Biochemist: The binder covers an edge strand of a DUF3081 family protein, the loop and helix after it, and the N-terminal segment.

The target sequence: MDNKLTIKEFLRVFDCVRSSGKLLDNRYVLDEISAWHDYDGYTCWLGYKDVTVTLMFHGSLKIEFDKSSNYSDFTNQCLAMITANHSVKES

The starting minibinder: MEEIEKKIIEAFKKSKSATDFLEKLIENGLLKDNISVEIIEESGGKFYPIIKSKDEKGRNIIYIFENGELKAKIILQ

A model of the two together, with the target as the first chain:
Amino acid sequence: MDNKLTIKEFLRVFDCVRSSGKLLDNRYVLDEISAWHDYDGYTCWLGYKDVTVTLMFHGSLKIEFDKSSNYSDFTNQCLAMITANHSVKES
Amino acid sequence: MEEIEKKIIEAFKKSKSATDFLEKLIENGLLKDNISVEIIEESGGKFYPIIKSKDEKGRNIIYIFENGELKAKIILQ
Repeated sequence: MDNKLTIKEFLRVFDCVRSSGKLLDNRYVLDEISAWHDYDGYTCWLGYKDVTVTLMFHGSLKIEFDKSSNYSDFTNQCLAMITANHSVKES
Repeated sequence: MEEIEKKIIEAFKKSKSATDFLEKLIENGLLKDNISVEIIEESGGKFYPIIKSKDEKGRNIIYIFENGELKAKIILQ
């Protein structure tokens, strides 16, 4: 139940990867999770293997994958990243 | 309607979100690693799954869900 990816969790992961990840070919990468956005910043993506999660302009979330095992791994890694980052967060 | 299709439709009806739906499908063994999924979820909580699989003859099948039900089943050659 706690491994669900909402828009709030998406944004936390996105910010974590952008702020702490390494920039490679216009994408930030942290722990195999990539984060990028379009030119105007209206669309944001998280990528992991064949998994792509897209936050669109209207606040819509799109989830795409070809292998359910990759999706499960992705959600577990996202929650782990948020949990670790939360416990280290500064005021 | 096949038994697996009925289970997926029931899971869709019971789910409150895209991730809730996916978790139910995975827990019940309804998503194999050769089944592709695309889901759009709107800010109001409505979500629109598209599930792509293959039938016994190797044909591509696209299931389109909306408003708590299976709206279309498309078989491609």

How do they meet?

Structural biologist: The binder's first strand pairs with the target's Leu61 to Phe65, while its second helix lies against the target's Lys4, Leu5, Ile63, Phe65 and Tyr71. All structures and binding effects here come from computation, not measurement.

Biochemist: The first step changes the binder by I39F+E42T. What do those residues touch?

Structural biologist: Ile39 pairs its backbone with the target's Ile63, and Glu42 grazes the target's Gly59 and Ser60. Predicted affinity falls sharply. No reliable binding mode emerges, perhaps because a phenyl ring crowds the paired strands.

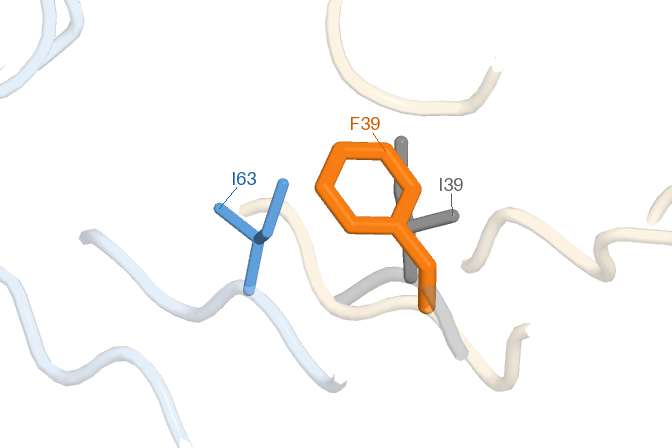
I39F, overlaid on the earlier pose beside target Ile63, with the old side chain gray, the new orange and target residues blue. Each close-up shows one of several predicted models, with close polar atoms joined by dashes; only those that persist from model to model count as bonds in the text.

Biochemist: And T19S+E38T?

Structural biologist: Thr19 rests against the target's Lys4 and Leu5; Glu38 lies against its Lys62 and like-charged Glu64. The pair is predicted to improve binding and becomes the running best. Ser19 hydrogen-bonds to the target's Leu5 backbone, and Thr38 keeps both neighbours without the charge clash. Either could explain the gain.

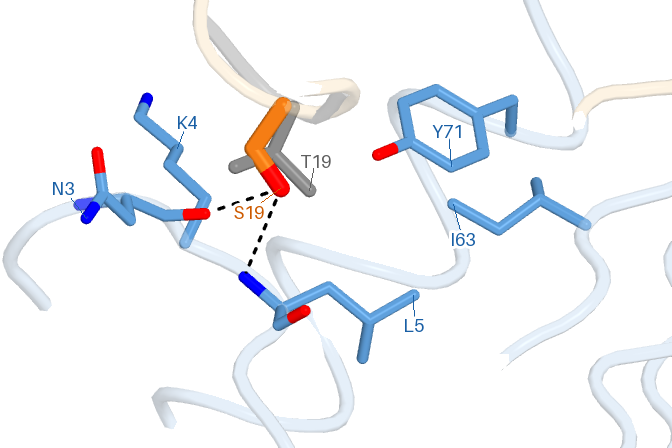
T19S with target Asn3, Lys4 and Leu5.

Biochemist: What about L22I+S43P+K71I?

Structural biologist: Leu22 sits on the target's hydrophobic Ile63, Phe65 and Tyr71, Ser43 skims its His58 and Gly59, and Lys71 has no lasting contact. This is expected to be a stronger binder, so all three carry forward. Ile22 keeps the same partners, Pro43 settles against the target's Gly59, and the binder's Glu23 gains a salt bridge to the target's Lys4. Ser19's hydrogen bond shifts to that lysine's backbone. Isoleucine may fit more snugly, or proline may stiffen the loop.

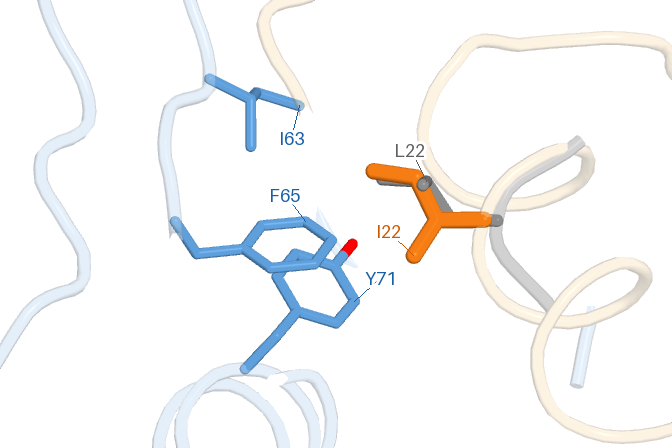
L22I with target Ile63, Phe65 and Tyr71.

Biochemist: How does S19L+I35K+S36N fare?

Structural biologist: Ser19 bonds to the target's Lys4 backbone, Ile35 brushes its Phe65 and Asp66, and Ser36 hydrogen-bonds to that aspartate. The combination is predicted to be very harmful. The binder has no dependable placement, possibly because two small hydroxyl side chains are lost together.

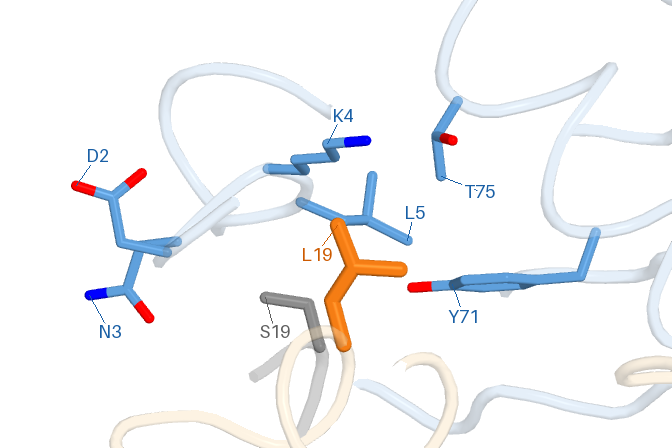
S19L overlaid on the earlier pose, near target Asn3, Lys4 and Leu5.

Biochemist: What happens with I22F+E27Q?

Structural biologist: Ile22 occupies the target's hydrophobic patch, while Glu27 hardly reaches its Met1. Expect a much weaker binder. The complex cannot be modelled with confidence; phenylalanine is probably too bulky for the patch, though it is not tested alone.

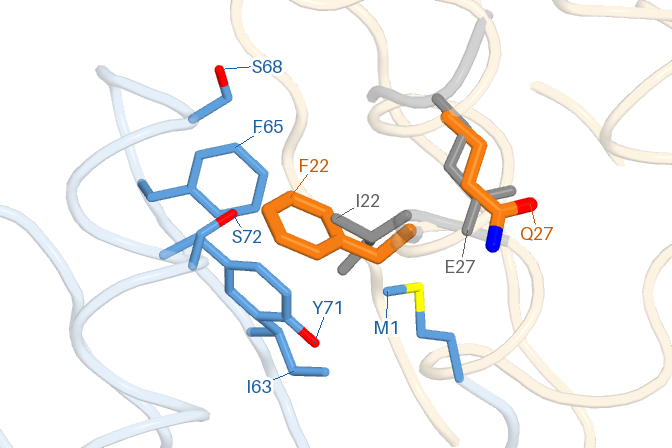
I22F+E27Q overlaid on the earlier pose, with target Met1, Ile63, Phe65 and Tyr71.

Biochemist: And S19T+I22L, restoring two starting residues?

Structural biologist: Ser19 meets the target's Lys4 and Leu5, and Ile22 its hydrophobic patch. Predicted affinity falls. Leu22 keeps the same partners and Thr19 bonds to the target's Leu5 backbone, but the binder's Ser17 loses a hydrogen bond to the target's Asn3, and the Glu23 salt bridge goes. Small shape changes may shift the helix against the target's N-terminus.

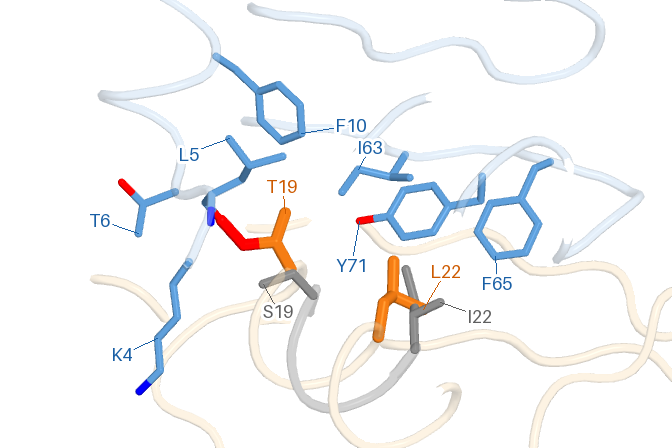
S19T+I22L with target Leu5, Phe10, Ile63, Phe65 and Tyr71.

Biochemist: What does S17Y+I26H+E41N do?

Structural biologist: Ser17 bonds to the target's Asn3, Ile26 leans on its Ser68, and Glu41 pairs backbones with its Leu61. These substitutions are predicted to impair binding severely. The resulting pose is uncertain, and with three contact sites altered, none can be singled out.

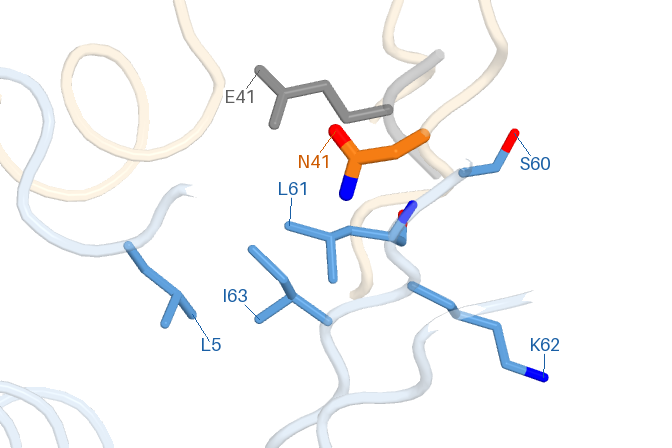
E41N overlaid on the earlier pose, near target Leu5 and Leu61.

Biochemist: What about A11L+E41D?

Structural biologist: Ala11 has no steady partner on the target; Glu41 makes that backbone bond to the target's Leu61. Predicted affinity drops steeply. Asp41 keeps the bond and also presses against that leucine, while Leu11 stays off the interface, so the contacts do not explain the loss.

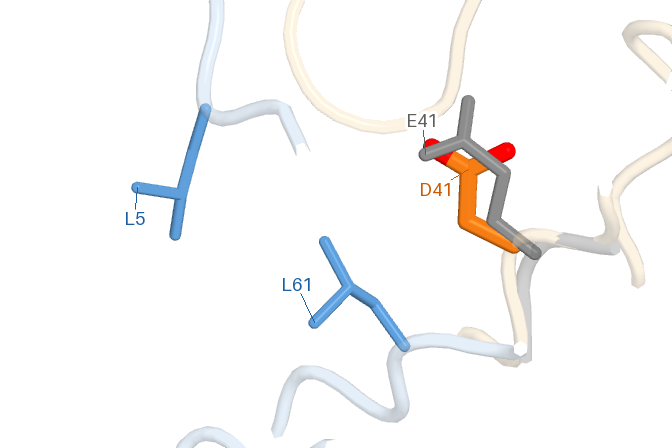
E41D with target Leu5 and Leu61.

Biochemist: And S17L+I26W?

Structural biologist: Ser17 offers its hydroxyl to the target's Asn3, and Ile26 touches its Ser68. This variant is expected to be a far weaker binder. It finds no convincing position. Leucine cannot make a side-chain hydrogen bond, and tryptophan may be too large beside the target's helix.

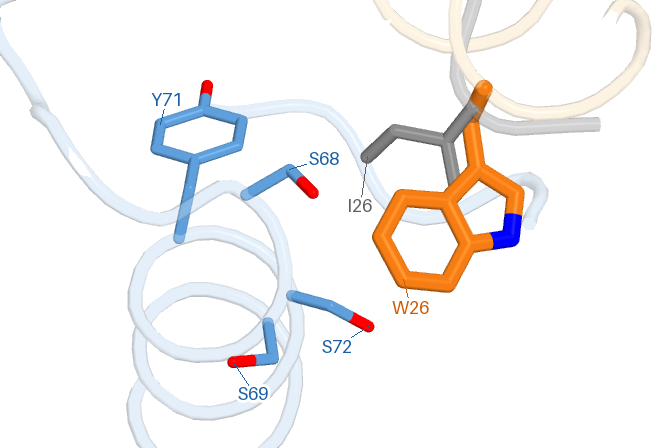
I26W with target Ser68, Ser69, Tyr71 and Ser72.

Biochemist: How about L31S+I40W+P43Q?

Structural biologist: Leu31 covers the target's Phe65 and Ser68, bonding to the serine through its backbone. Ile40 lies along the target's Lys62, and Pro43 against its Gly59. The set is predicted to be very harmful. No trustworthy complex forms; serine may leave the phenylalanine uncovered, and tryptophan may crowd the strand.

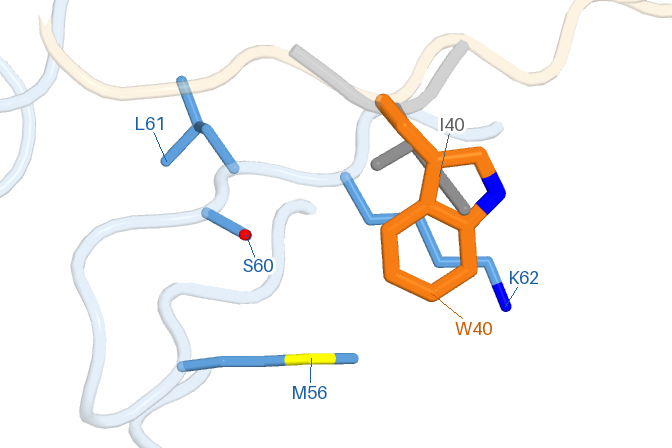
I40W with target Met56, Ser60, Leu61 and Lys62.

Biochemist: What comes of S17P+L31R+S36F?

Structural biologist: Ser17 and Ser36 hydrogen-bond to the target's Asn3 and Asp66, respectively, and Leu31 shields its Phe65. Predicted affinity falls a long way. The docking is unreliable, plausibly because both hydroxyls disappear and a charge arrives at a hydrophobic site.

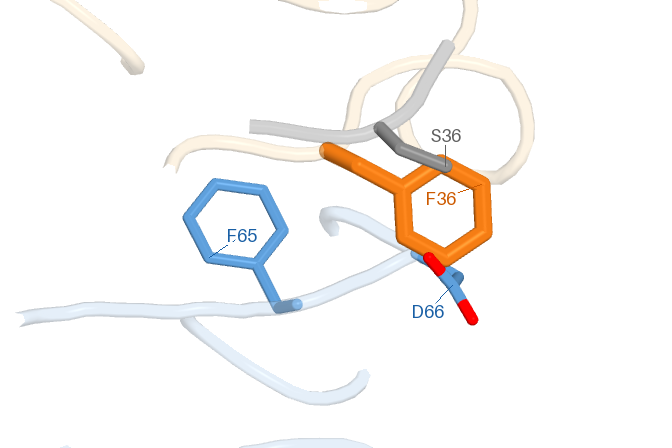
S36F overlaid on the earlier pose, with target Phe65 and Asp66.

Biochemist: And E2D+I39V?

Structural biologist: Glu2 makes no regular contact, and Ile39 pairs with the target's Ile63. The change is predicted to be harmless, with no gain, so the running best stays. Val39 preserves the pairing, although Ser19 loses its bond to the target's Lys4. Valine, β-branched like isoleucine, probably suits the strand equally well.

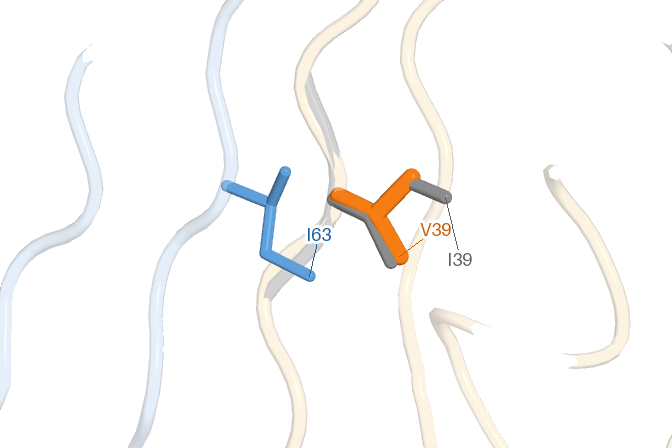
I39V with target Ile63.

Biochemist: What about D20E+I22L+E23D?

Structural biologist: Asp20 grazes the target's Asp2, Ile22 sits in its hydrophobic patch, and Glu23 forms the salt bridge with its Lys4. Together they are predicted to impair binding. Glu20 has no steady contact, Leu22 loses the target's Ile63, and Asp23 bonds to its Asn3 instead of Lys4. The binder's Ser17 and Ser19 lose their hydrogen bonds too, suggesting that the helix sits differently.

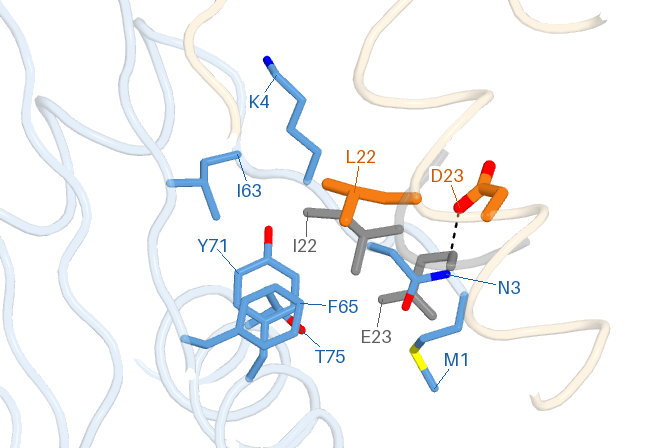
I22L+E23D with target Asn3, Lys4, Ile63, Phe65 and Tyr71.

Biochemist: How does I26D+E27Q+E42R do?

Structural biologist: Ile26 contacts the target's Ser68, while Glu27 and Glu42 only brush its Met1 and Ser60. A much weaker binder is expected. Its placement is unresolved; putting a carboxylate where isoleucine was packed could be costly.

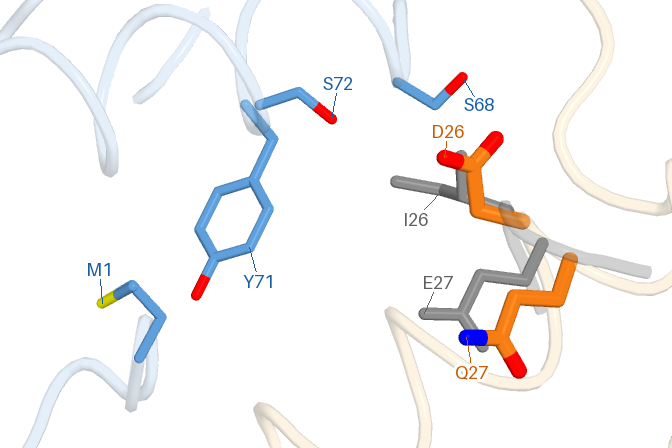
I26D+E27Q with target Met1, Ser68, Tyr71 and Ser72.

Biochemist: And E23R+I40V?

Structural biologist: Glu23 pairs with the target's Lys4, and Ile40 rests on its Lys62. Predicted affinity is essentially unchanged, and the running best stands. Val40 keeps its contact, while Arg23 merely grazes the target's Asn3. The salt bridge therefore seems dispensable, perhaps offset by Ser19 bonding to the target's Leu5 in place of Lys4.

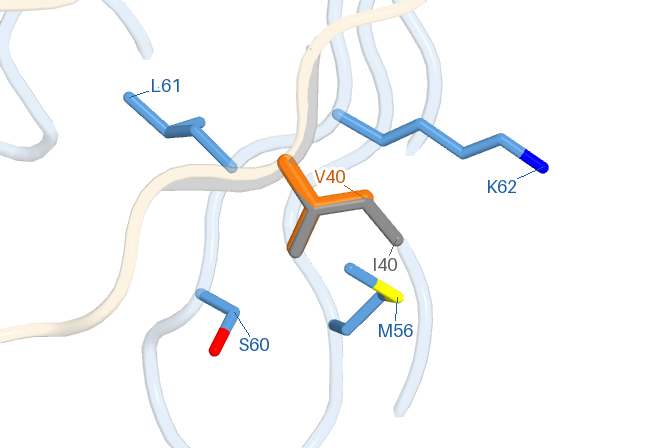
I40V with target Met56, Ser60, Leu61 and Lys62.

Biochemist: What about N34D+Y63R+A72K?

Structural biologist: None of the binder's Asn34, Tyr63 and Ala72 steadily touches the target. The trio is predicted to be helpful and joins the running best. Asp34 just reaches the target's Asp66, the other two remain off the interface, and Ser19 adds a bond to the target's Leu5 backbone. The contacts explain little; the effect may act through the binder's own fold.

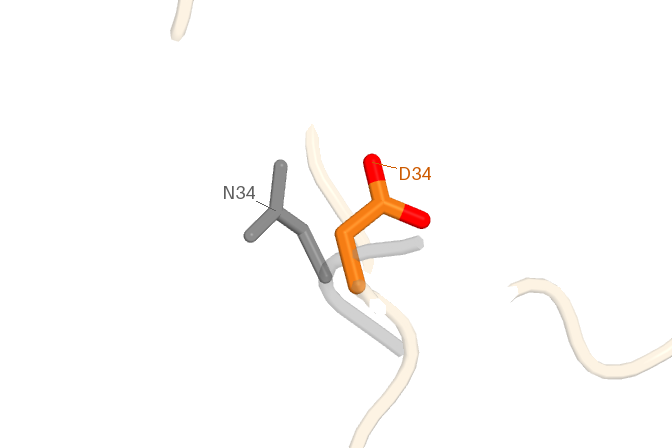
N34D, with no target residue near enough to draw.

Biochemist: And I22L+E41D+P43S?

Structural biologist: Ile22 touches the target's hydrophobic patch, Glu41 its Leu61 backbone, and Pro43 its Gly59. Predicted affinity falls heavily. Leu22 and Asp41 keep those contacts, but Ser43 lets go and Ser19 loses some of its hold on the target's N-terminus. Leu22 and Asp41 each appeared in earlier setbacks, so either may contribute.

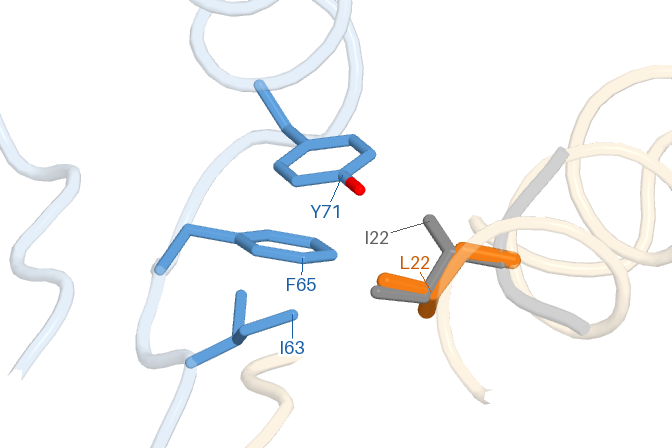
I22L with target Ile63, Phe65 and Tyr71.

Biochemist: What does A18D+S19T+I40D do?

Structural biologist: Ala18 skims the target's Ile63, Ser19 hydrogen-bonds to its Asn3, Lys4 and Leu5, and Ile40 lies on its Lys62. This is predicted to be highly harmful. No credible pose remains, perhaps because aspartate suits neither a hydrophobic neighbour nor a strand.

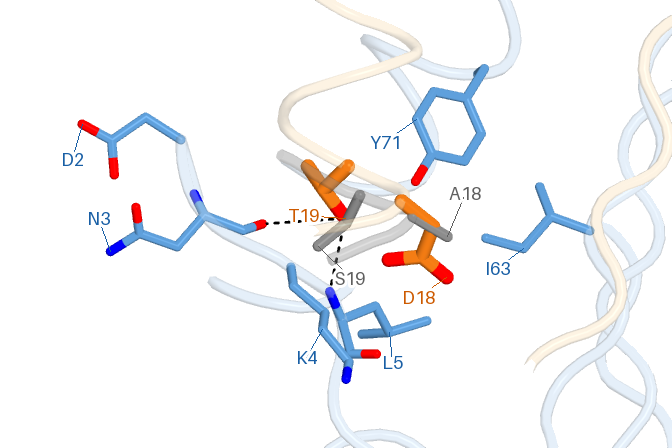
A18D+S19T with target Asn3, Lys4, Leu5 and Ile63.

Biochemist: How about D20N+T38I+E41K?

Structural biologist: Asp20 sits by the target's like-charged Asp2, Thr38 against its Lys62 and Glu64, and Glu41 opposite its Leu61. The variant is expected to be a far weaker binder. Asn20 removes the charge clash, Ile38 keeps its neighbours, and Lys41 keeps the pairing while bonding to the target's Leu5 backbone. Ser19 loses its bond there, and both Ser17 and Ser19 lose the target's Asn3, so the lysine may disturb that network.

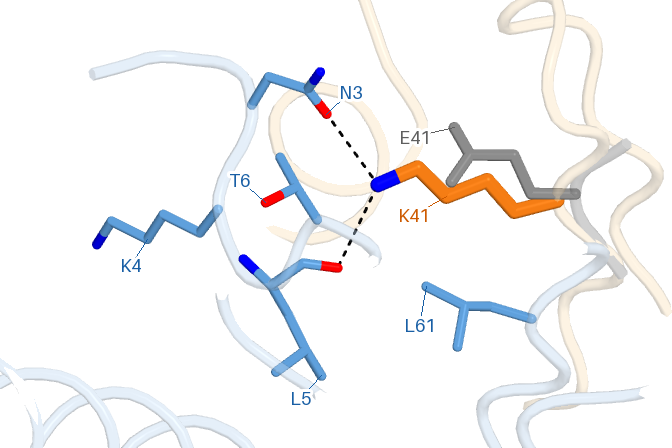
E41K with target Asn3, Lys4, Leu5 and Leu61.

Biochemist: Which design comes out on top?

Structural biologist: The one combining T19S+E38T, L22I+S43P+K71I and N34D+Y63R+A72K. It is expected to be a far stronger binder than the start, and its interface is modelled with confidence.

Its sequence: MEEIEKKIIEAFKKSKSASDFIEKLIENGLLKDDISVTIIEEPGGKFYPIIKSKDEKGRNIIRIFENGELIKKIILQ

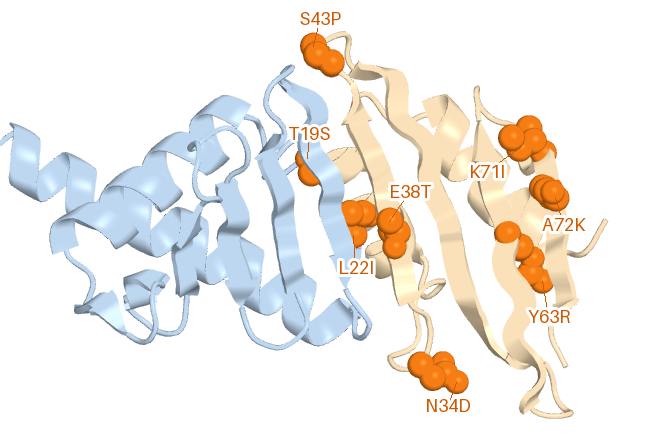
The final complex, with the target pale blue, the binder pale orange and side chains that differ from the start as orange spheres.

Biochemist: So what does this target want from a binder?

Structural biologist: The predictions favor a strand whose positions 37, 39 and 41 pair with the target's Phe65, Ile63 and Leu61. On the binder, isoleucine or valine suits 39 and 40, and neutral threonine suits 38, beside the target's Glu64. Glu41 is worth keeping, since every variant replacing it has much lower predicted affinity, even when the backbone bond survives.

They also favor aliphatic cover from the binder's Ile22, Ile26 and Leu31 over the target's Ile63, Phe65, Ser68 and Tyr71. Small hydrogen-bonding serines belong at binder positions 17 and 19, facing the target's N-terminus, and at 36, facing its Asp66. The binder's Pro43 rests on the target's Gly59, while the salt bridge from Glu23 looks optional.

They disfavor aromatic bulk at binder positions 22, 26, 39 and 40, leucine at 22, charges in place of packed aliphatic residues, and loss of those serines. Because every step changes several residues, each single-position preference remains an inference.